# Nanobody substitutions against a DtxR-family repressor

The target is an archaeal iron (metal) dependent repressor of the DtxR family.

Target sequence: MITEVEGKYIMAIYEAQMNGIVGIGPKKMAEIMNVKRPTAYEVLNKLAGMGYLKKDMGKYTLTEEGMALARRVVRNHRIIETMLYRMGIEADRACTIASRIQVNIEDDVVELICNRLGNPKECPHGRPIPEGVDK

Starting nanobody, numbered sequentially along the chain: QVQLVESGGGLVQAGGSLRLSCVVSGSSIGPNNLGWYRQAPGKQRELVAAINVFGQIKYVDSVKGRFTISKDNAKKTVYLQMNSLKPEDTADYFCNLENFIFRGLDVWGQGTQVTVSS

Modelled complex:
Amino acid sequence: MITEVEGKYIMAIYEAQMNGIVGIGPKKMAEIMNVKRPTAYEVLNKLAGMGYLKKDMGKYTLTEEGMALARRVVRNHRIIETMLYRMGIEADRACTIASRIQVNIEDDVVELICNRLGNPKECPHGRPIPEGVDK
Amino acid sequence: QVQLVESGGGLVQAGGSLRLSCVVSGSSIGPNNLGWYRQAPGKQRELVAAINVFGQIKYVDSVKGRFTISKDNAKKTVYLQMNSLKPEDTADYFCNLENFIFRGLDVWGQGTQVTVSS
Repeated sequence: MITEVEGKYIMAIYEAQMNGIVGIGPKKMAEIMNVKRPTAYEVLNKLAGMGYLKKDMGKYTLTEEGMALARRVVRNHRIIETMLYRMGIEADRACTIASRIQVNIEDDVVELICNRLGNPKECPHGRPIPEGVDK
Repeated sequence: QVQLVESGGGLVQAGGSLRLSCVVSGSSIGPNNLGWYRQAPGKQRELVAAINVFGQIKYVDSVKGRFTISKDNAKKTVYLQMNSLKPEDTADYFCNLENFIFRGLDVWGQGTQVTVSS
């Protein structure tokens, strides 16, 4: 169980890895999240204590469990965003709403939505939708 | 509401320099990927330079060594320093802000014209 804010931290490190960056330190994370460095330290250390991040040479990377969580959060976001977009909500607004829901929706509900959408491969912004948890 | 305003374009002779500025309002720039694009008449818009939230920079090959992208988080400003300008650099130049995760979906400025004369 993670918060909306903690989900953003997990997603940031996930996206860093997709861009070839081997982890994020507290200074860079504070910049990304627009918070003070001690705040970023606190969240990063909490996520590491929960087993989602590993600290290595001052940078935080996703553990195997952290990667699984990140893929789930990103999948939830992009499926919800796609649903809202197809219902007529403008893509940017759909993305904003999806970011509020992505950690607070059950996986089986997301999979039902995905099936009703025809199992899309990309979100409205052209980003890939990660595979579901049973794969 | 996020808005981007470009400035610094104009007419310049080949070999000259210009510095484009893009002022961002309604958001900080630190959590965003930032880019400069250009569009010449009758051509598709193309990436010129981009800087992501991690500080990784990319340039189109035709401008490498001549153009430099930079940013100033305190001033919420993105810059494109354009040196050794050539007539083929003539275009409308657009600033782009892309939300890295949750904020600032694709936002474009209105553009600033750069004309390089022989």

All structures and binding outcomes here were computed, and none was measured experimentally.

## 1. R103Y

The binder's R103, in CDR3, had no stable contact with the target. Tyrosine was predicted to be neutral, and the starting design remained the parent. Y103 lay against the target's R127 and hydrogen-bonded to it, without evident benefit.

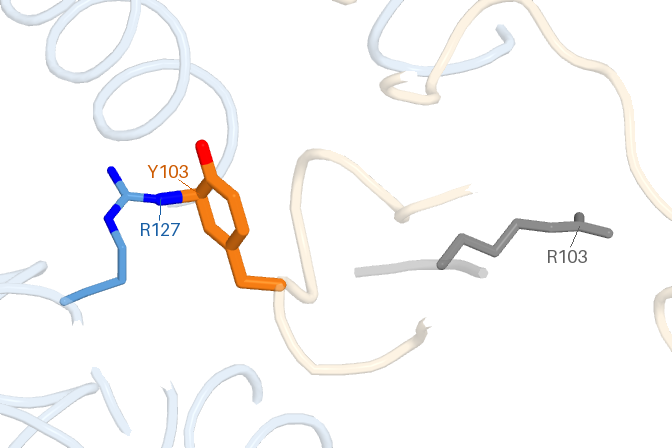
R103Y beside target R127, with the old binder superimposed on the new pose (old side chain gray, new orange, target blue). Each close-up shows one of several predicted models, with close polar atoms joined by dashes; a bond that most other predictions lack is treated as absent in the text.

## 2. P31Q+D106N

In CDR1, P31 rested on the target's I32, while D106 in CDR3 grazed the target's D92. The pair was expected to enhance affinity and became the parent. Q31 packed against the target's N34, and N106 still only skirted D92. Removing a negative charge near D92 may have helped, but neither substitution was tested alone.

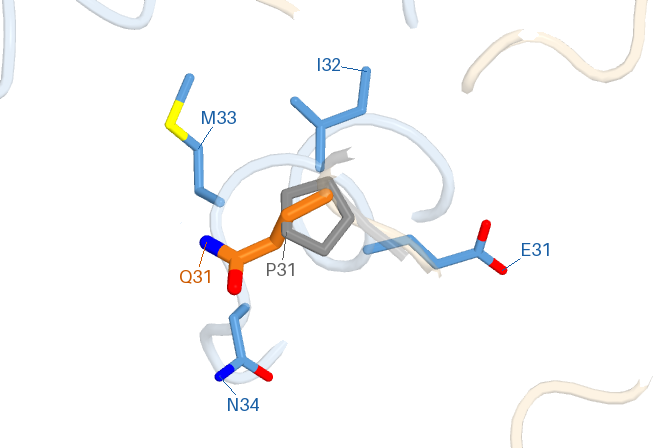
P31Q with target E31, I32, M33 and N34.

## 3. G30D+F102I

G30 in CDR1 brushed the target's E31 and I32, and F102 in CDR3 packed against its K8 and S99. This design was predicted to bind more weakly and was dropped. I102 kept S99 but lost K8, and the binder's V53 left I32. The smaller side chain at 102, or an acid near E31, may have outweighed new salt bridges to the target's E15 and R127.

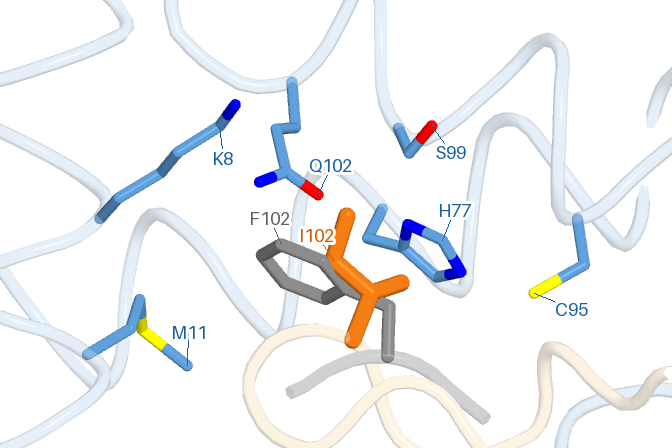
F102I with target K8, M11, H77, C95, S99 and Q102.

## 4. G30T+F54W

G30 had little contact, whereas F54 in CDR2 sat among the target's E15, A16, I21, I24 and I32. The combination was predicted to be deleterious and was not kept. T30 hydrogen-bonded to the backbone of target E31, and W54 additionally reached N19. However, the binder's Q31 lost N34 and V53 lost I32, suggesting that the added bulk displaced its neighbours.

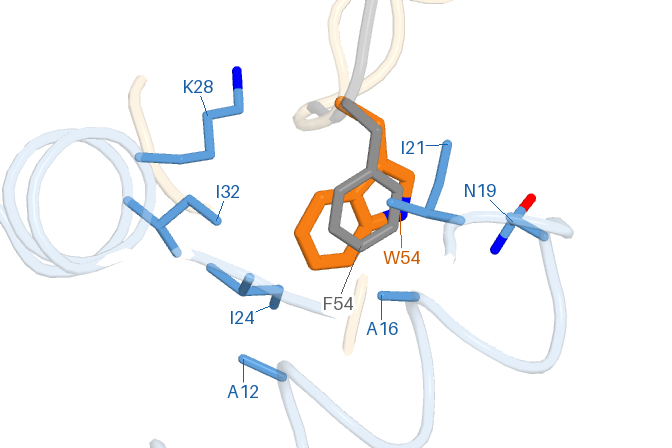
F54W with target A12, A16, N19, I21, I24, K28 and I32.

## 5. R103P

In the parent, the binder's R103 lay near the target's R127, pairing two positive charges. Proline was predicted to be beneficial and was carried forward. P103 packed against the target's H125 and R127, and the binder's E98 formed a salt bridge with R127. Charge relief alone seemed insufficient, since tyrosine had also removed the charge. Proline's compact ring and restrained backbone probably mattered.

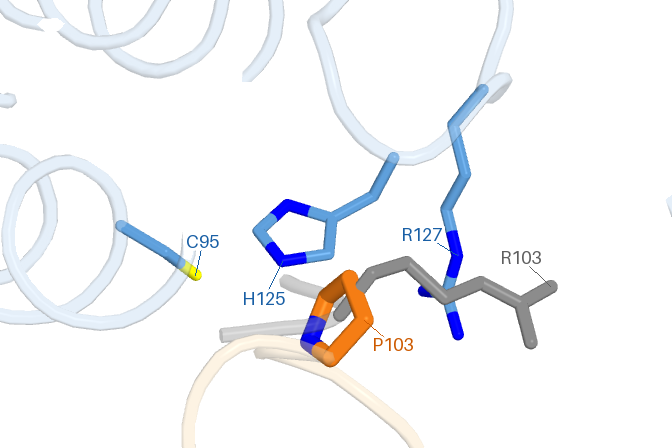
R103P with target C95, H125 and R127.

## 6. P103V

The binder's P103 rested against the target's H125 and R127. Valine was expected to reduce affinity, so proline stayed. V103 lost that packing and only grazed C95 and T96, while neighbouring F102 lost the target's H77. A small nonpolar side chain was apparently not enough, consistent with proline shaping the loop.

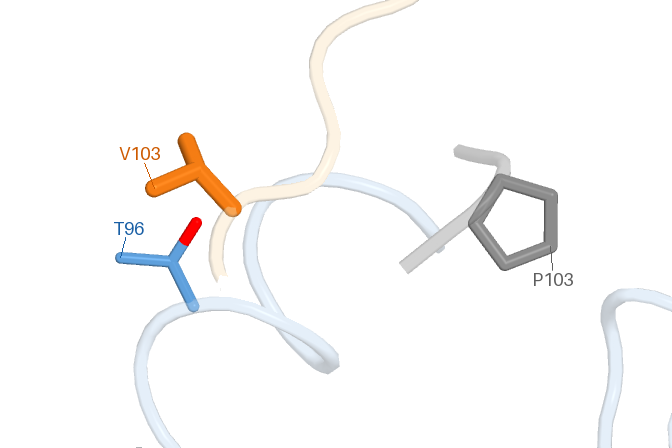
P103V near target T96, with the old binder superimposed on the new pose.

## 7. F54Q

The binder's F54 contacted the target's A16, I21, I24, K28 and I32. Glutamine was predicted to be severely damaging, and the parent stood. The variant could not be placed reliably on the target. A polar amide probably could not replace an aromatic ring in this largely hydrophobic patch.

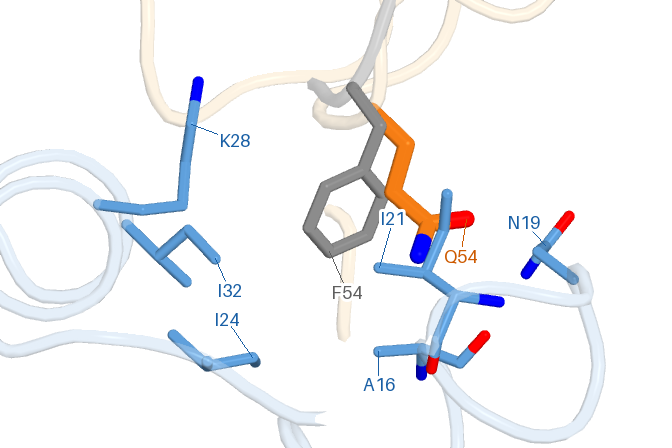
F54Q superimposed on the parent's pose, with target A16, N19, I21, I24, K28 and I32.

## 8. E98R

E98 in CDR3 formed a salt bridge with the target's R127. With the charge reversed, the design was predicted to bind more tightly and became the parent. R98 made only glancing contact with the target's D92 and H125. Attraction to D92 was possible, but the contacts did not explain the gain.

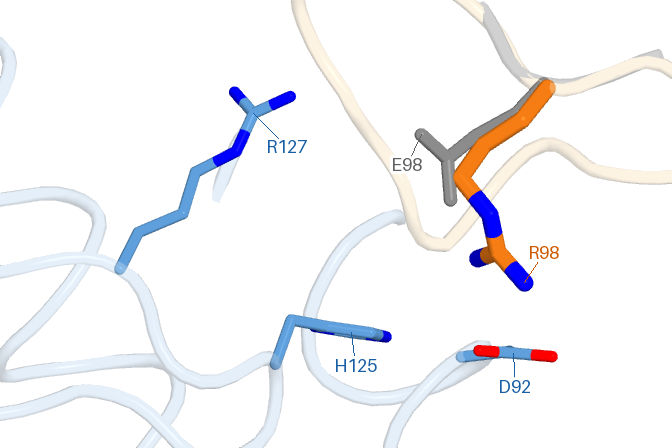
E98R with target D92, H125 and R127.

## 9. Q56I+P103Y

Q56 in CDR2 hydrogen-bonded to the backbone of target N19 and lay against I21, while P103 contacted C95, H125 and R127. The pair was expected to reduce affinity sharply and was discarded. I56, whose side chain cannot hydrogen-bond, only brushed N19 and I21, and Y103 retained just R127. The binder's F54 also lost I24 and K28. Either substitution could have contributed.

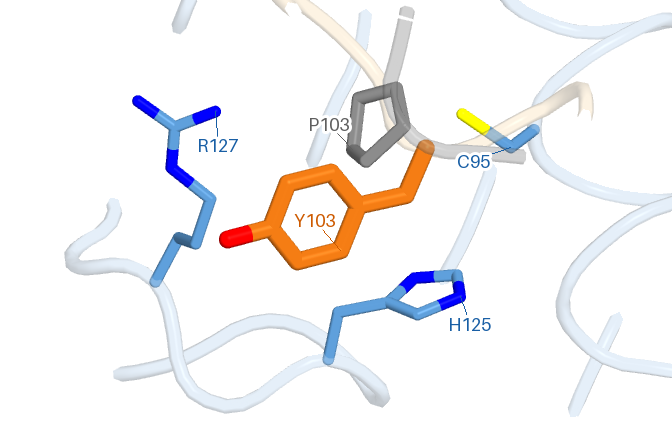
P103Y in the double variant, with target C95, H125 and R127.

## 10. P103Y

Here tyrosine alone replaced the proline that touched the target's C95, H125 and R127. It was predicted to be deleterious and was not adopted. Y103 kept H125 and R127 but lost C95, and F54 again lost I24 and K28, suggesting a shifted pose. The penalty was smaller than in design 9, implying that Q56I had added a cost there.

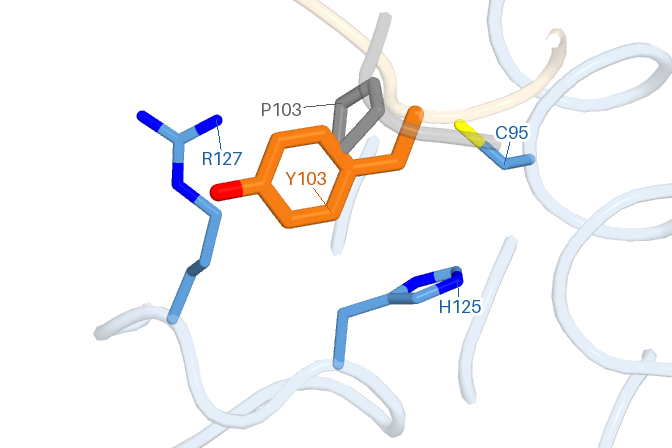
P103Y alone, with target C95, H125 and R127.

## 11. G30R

The binder's G30 lay at the fringe of the target's E31 and I32. Arginine was predicted to bind far more weakly, so glycine remained. R30 packed against E31 without forming a salt bridge, and the binder's Q31 lost the hydrogen bond it made to the I32 backbone in the parent. CDR1 may need glycine's small size or backbone freedom here.

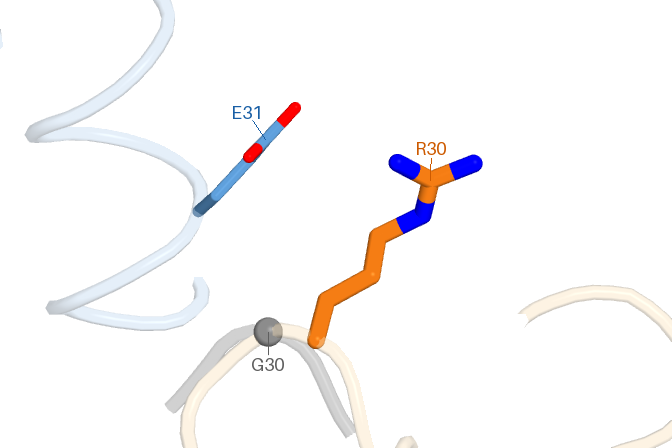
G30R with target E31.

## 12. L105F

L105 in CDR3 leaned on the target's T96. Phenylalanine was predicted to be tolerated without improvement, and the parent was unchanged. F105 made the same contact, so the larger ring apparently found nothing further to grip.

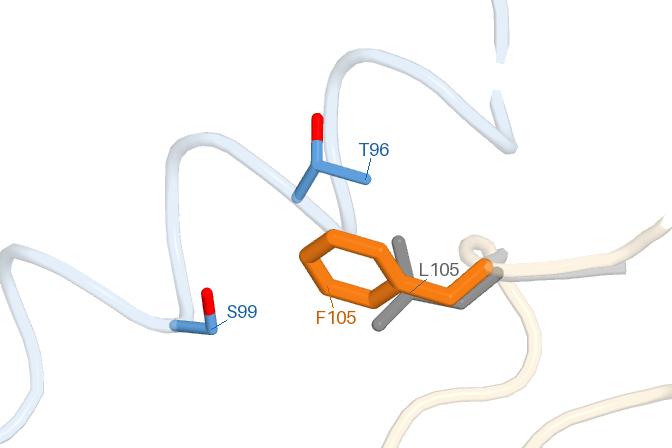
L105F with target T96 and S99.

## 13. F54D+I101A

F54 occupied the patch around the target's I21, I24 and I32. I101 in CDR3 packed against K8, M11 and A12, and its backbone hydrogen-bonded to R127. The pair was predicted to be highly damaging and was set aside. No reliable binding pose emerged. Charge in the hydrophobic patch was a likely cause, given the F54Q result, so the cost of I101A remained unknown.

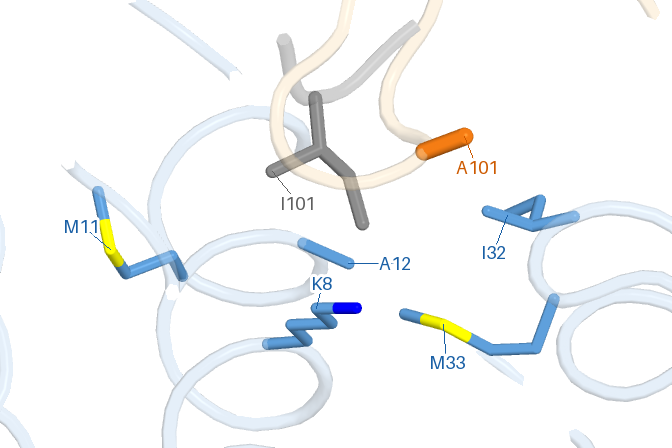
I101A with target K8, M11, A12, I32 and M33.

## 14. N52L+Q56T

In CDR2, N52 grazed the target's N19, while Q56 bonded to the N19 backbone and touched I21. This design was expected to lose much of the parent's affinity and was not retained. Neither new residue held a lasting target contact. Threonine may have been too short to reach N19, although its effect could not be separated from that of N52L.

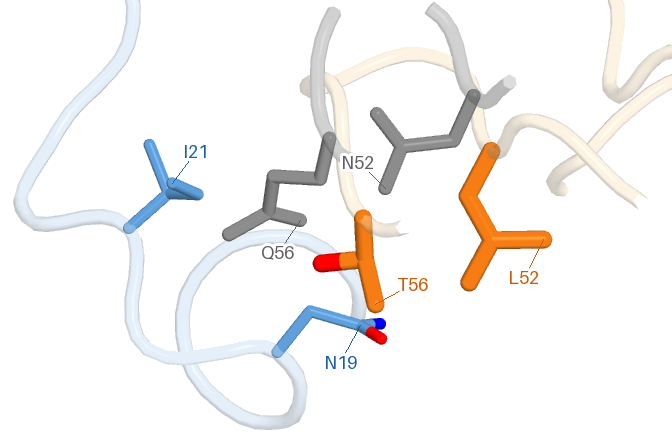
N52L+Q56T with target N19 and I21.

## 15. N99G

N99 in CDR3 made no consistent contact with the target. Glycine was predicted to weaken binding, so asparagine stayed. G99 made no stable contact either, but the binder's I101 lost its backbone hydrogen bond to R127, and F102 lost M11. N99 may have supported the loop's conformation, which glycine would loosen.

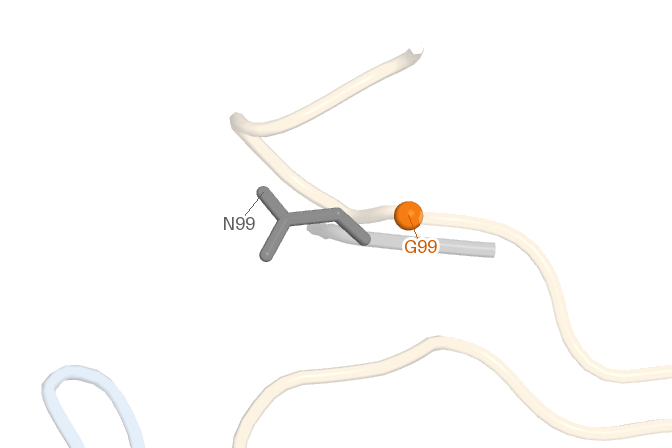
N99G, with no target residue close enough to be drawn.

## 16. F102G

The binder's F102 nestled among the target's K8, M11, H77, S99 and Q102. Glycine was predicted to be strongly deleterious, and the parent was kept. G102 only skimmed C95, and the binder's I101 and P103 both lost contact with R127. The ring probably both filled this site and anchored the surrounding loop.

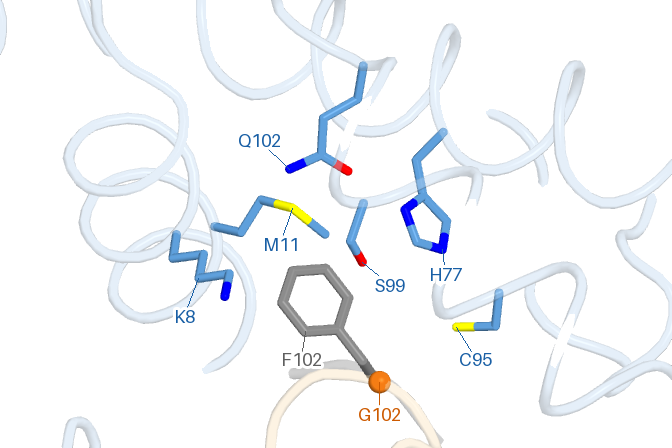
F102G with target K8, M11, H77, C95, S99 and Q102.

## The best design

Design 8, carrying P31Q+E98R+R103P+D106N, was the best overall. It had a confidently modelled interface and was predicted to bind far more tightly than the starting nanobody.

Final sequence: QVQLVESGGGLVQAGGSLRLSCVVSGSSIGQNNLGWYRQAPGKQRELVAAINVFGQIKYVDSVKGRFTISKDNAKKTVYLQMNSLKPEDTADYFCNLRNFIFPGLNVWGQGTQVTVSS

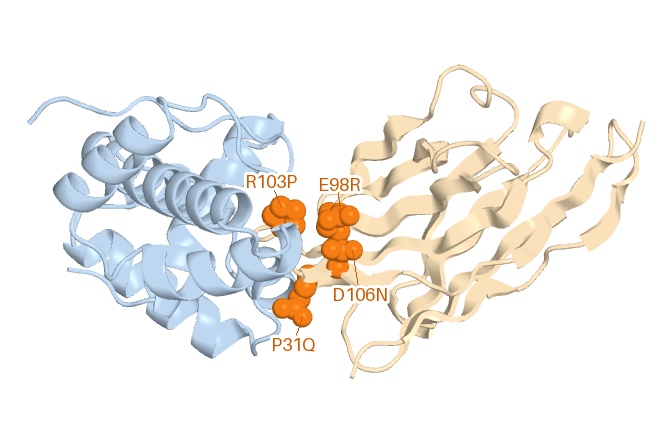
The final complex, with the target pale blue, the binder pale orange and side chains differing from the start as orange spheres.

## What the predictions favor

The predictions favored two aromatic anchors on the binder: F54 against the target's A16, I21, I24 and I32, and F102 among its K8, M11, H77, S99 and Q102. Hydrophobic V53, F100 and I101 packed alongside them, although none was varied alone. Proline was preferred at 103, against the target's C95, H125 and R127, over arginine, valine and tyrosine. Position 105 accepted leucine or phenylalanine.

Around this core, the best design used the amides of Q31, Q56 and N106 to hydrogen-bond to the target's I32 backbone, N19 backbone and D92, respectively. Arginine was favored over glutamate at 98, despite the lost salt bridge.

The predictions argued against polar residues at 54, smaller ones at 102 and replacing Q56, though some of that evidence came from paired substitutions. They also favored keeping G30 and N99, which made little contact but may shape their loops. Extra contacts brought no predicted gain when existing ones were lost in exchange.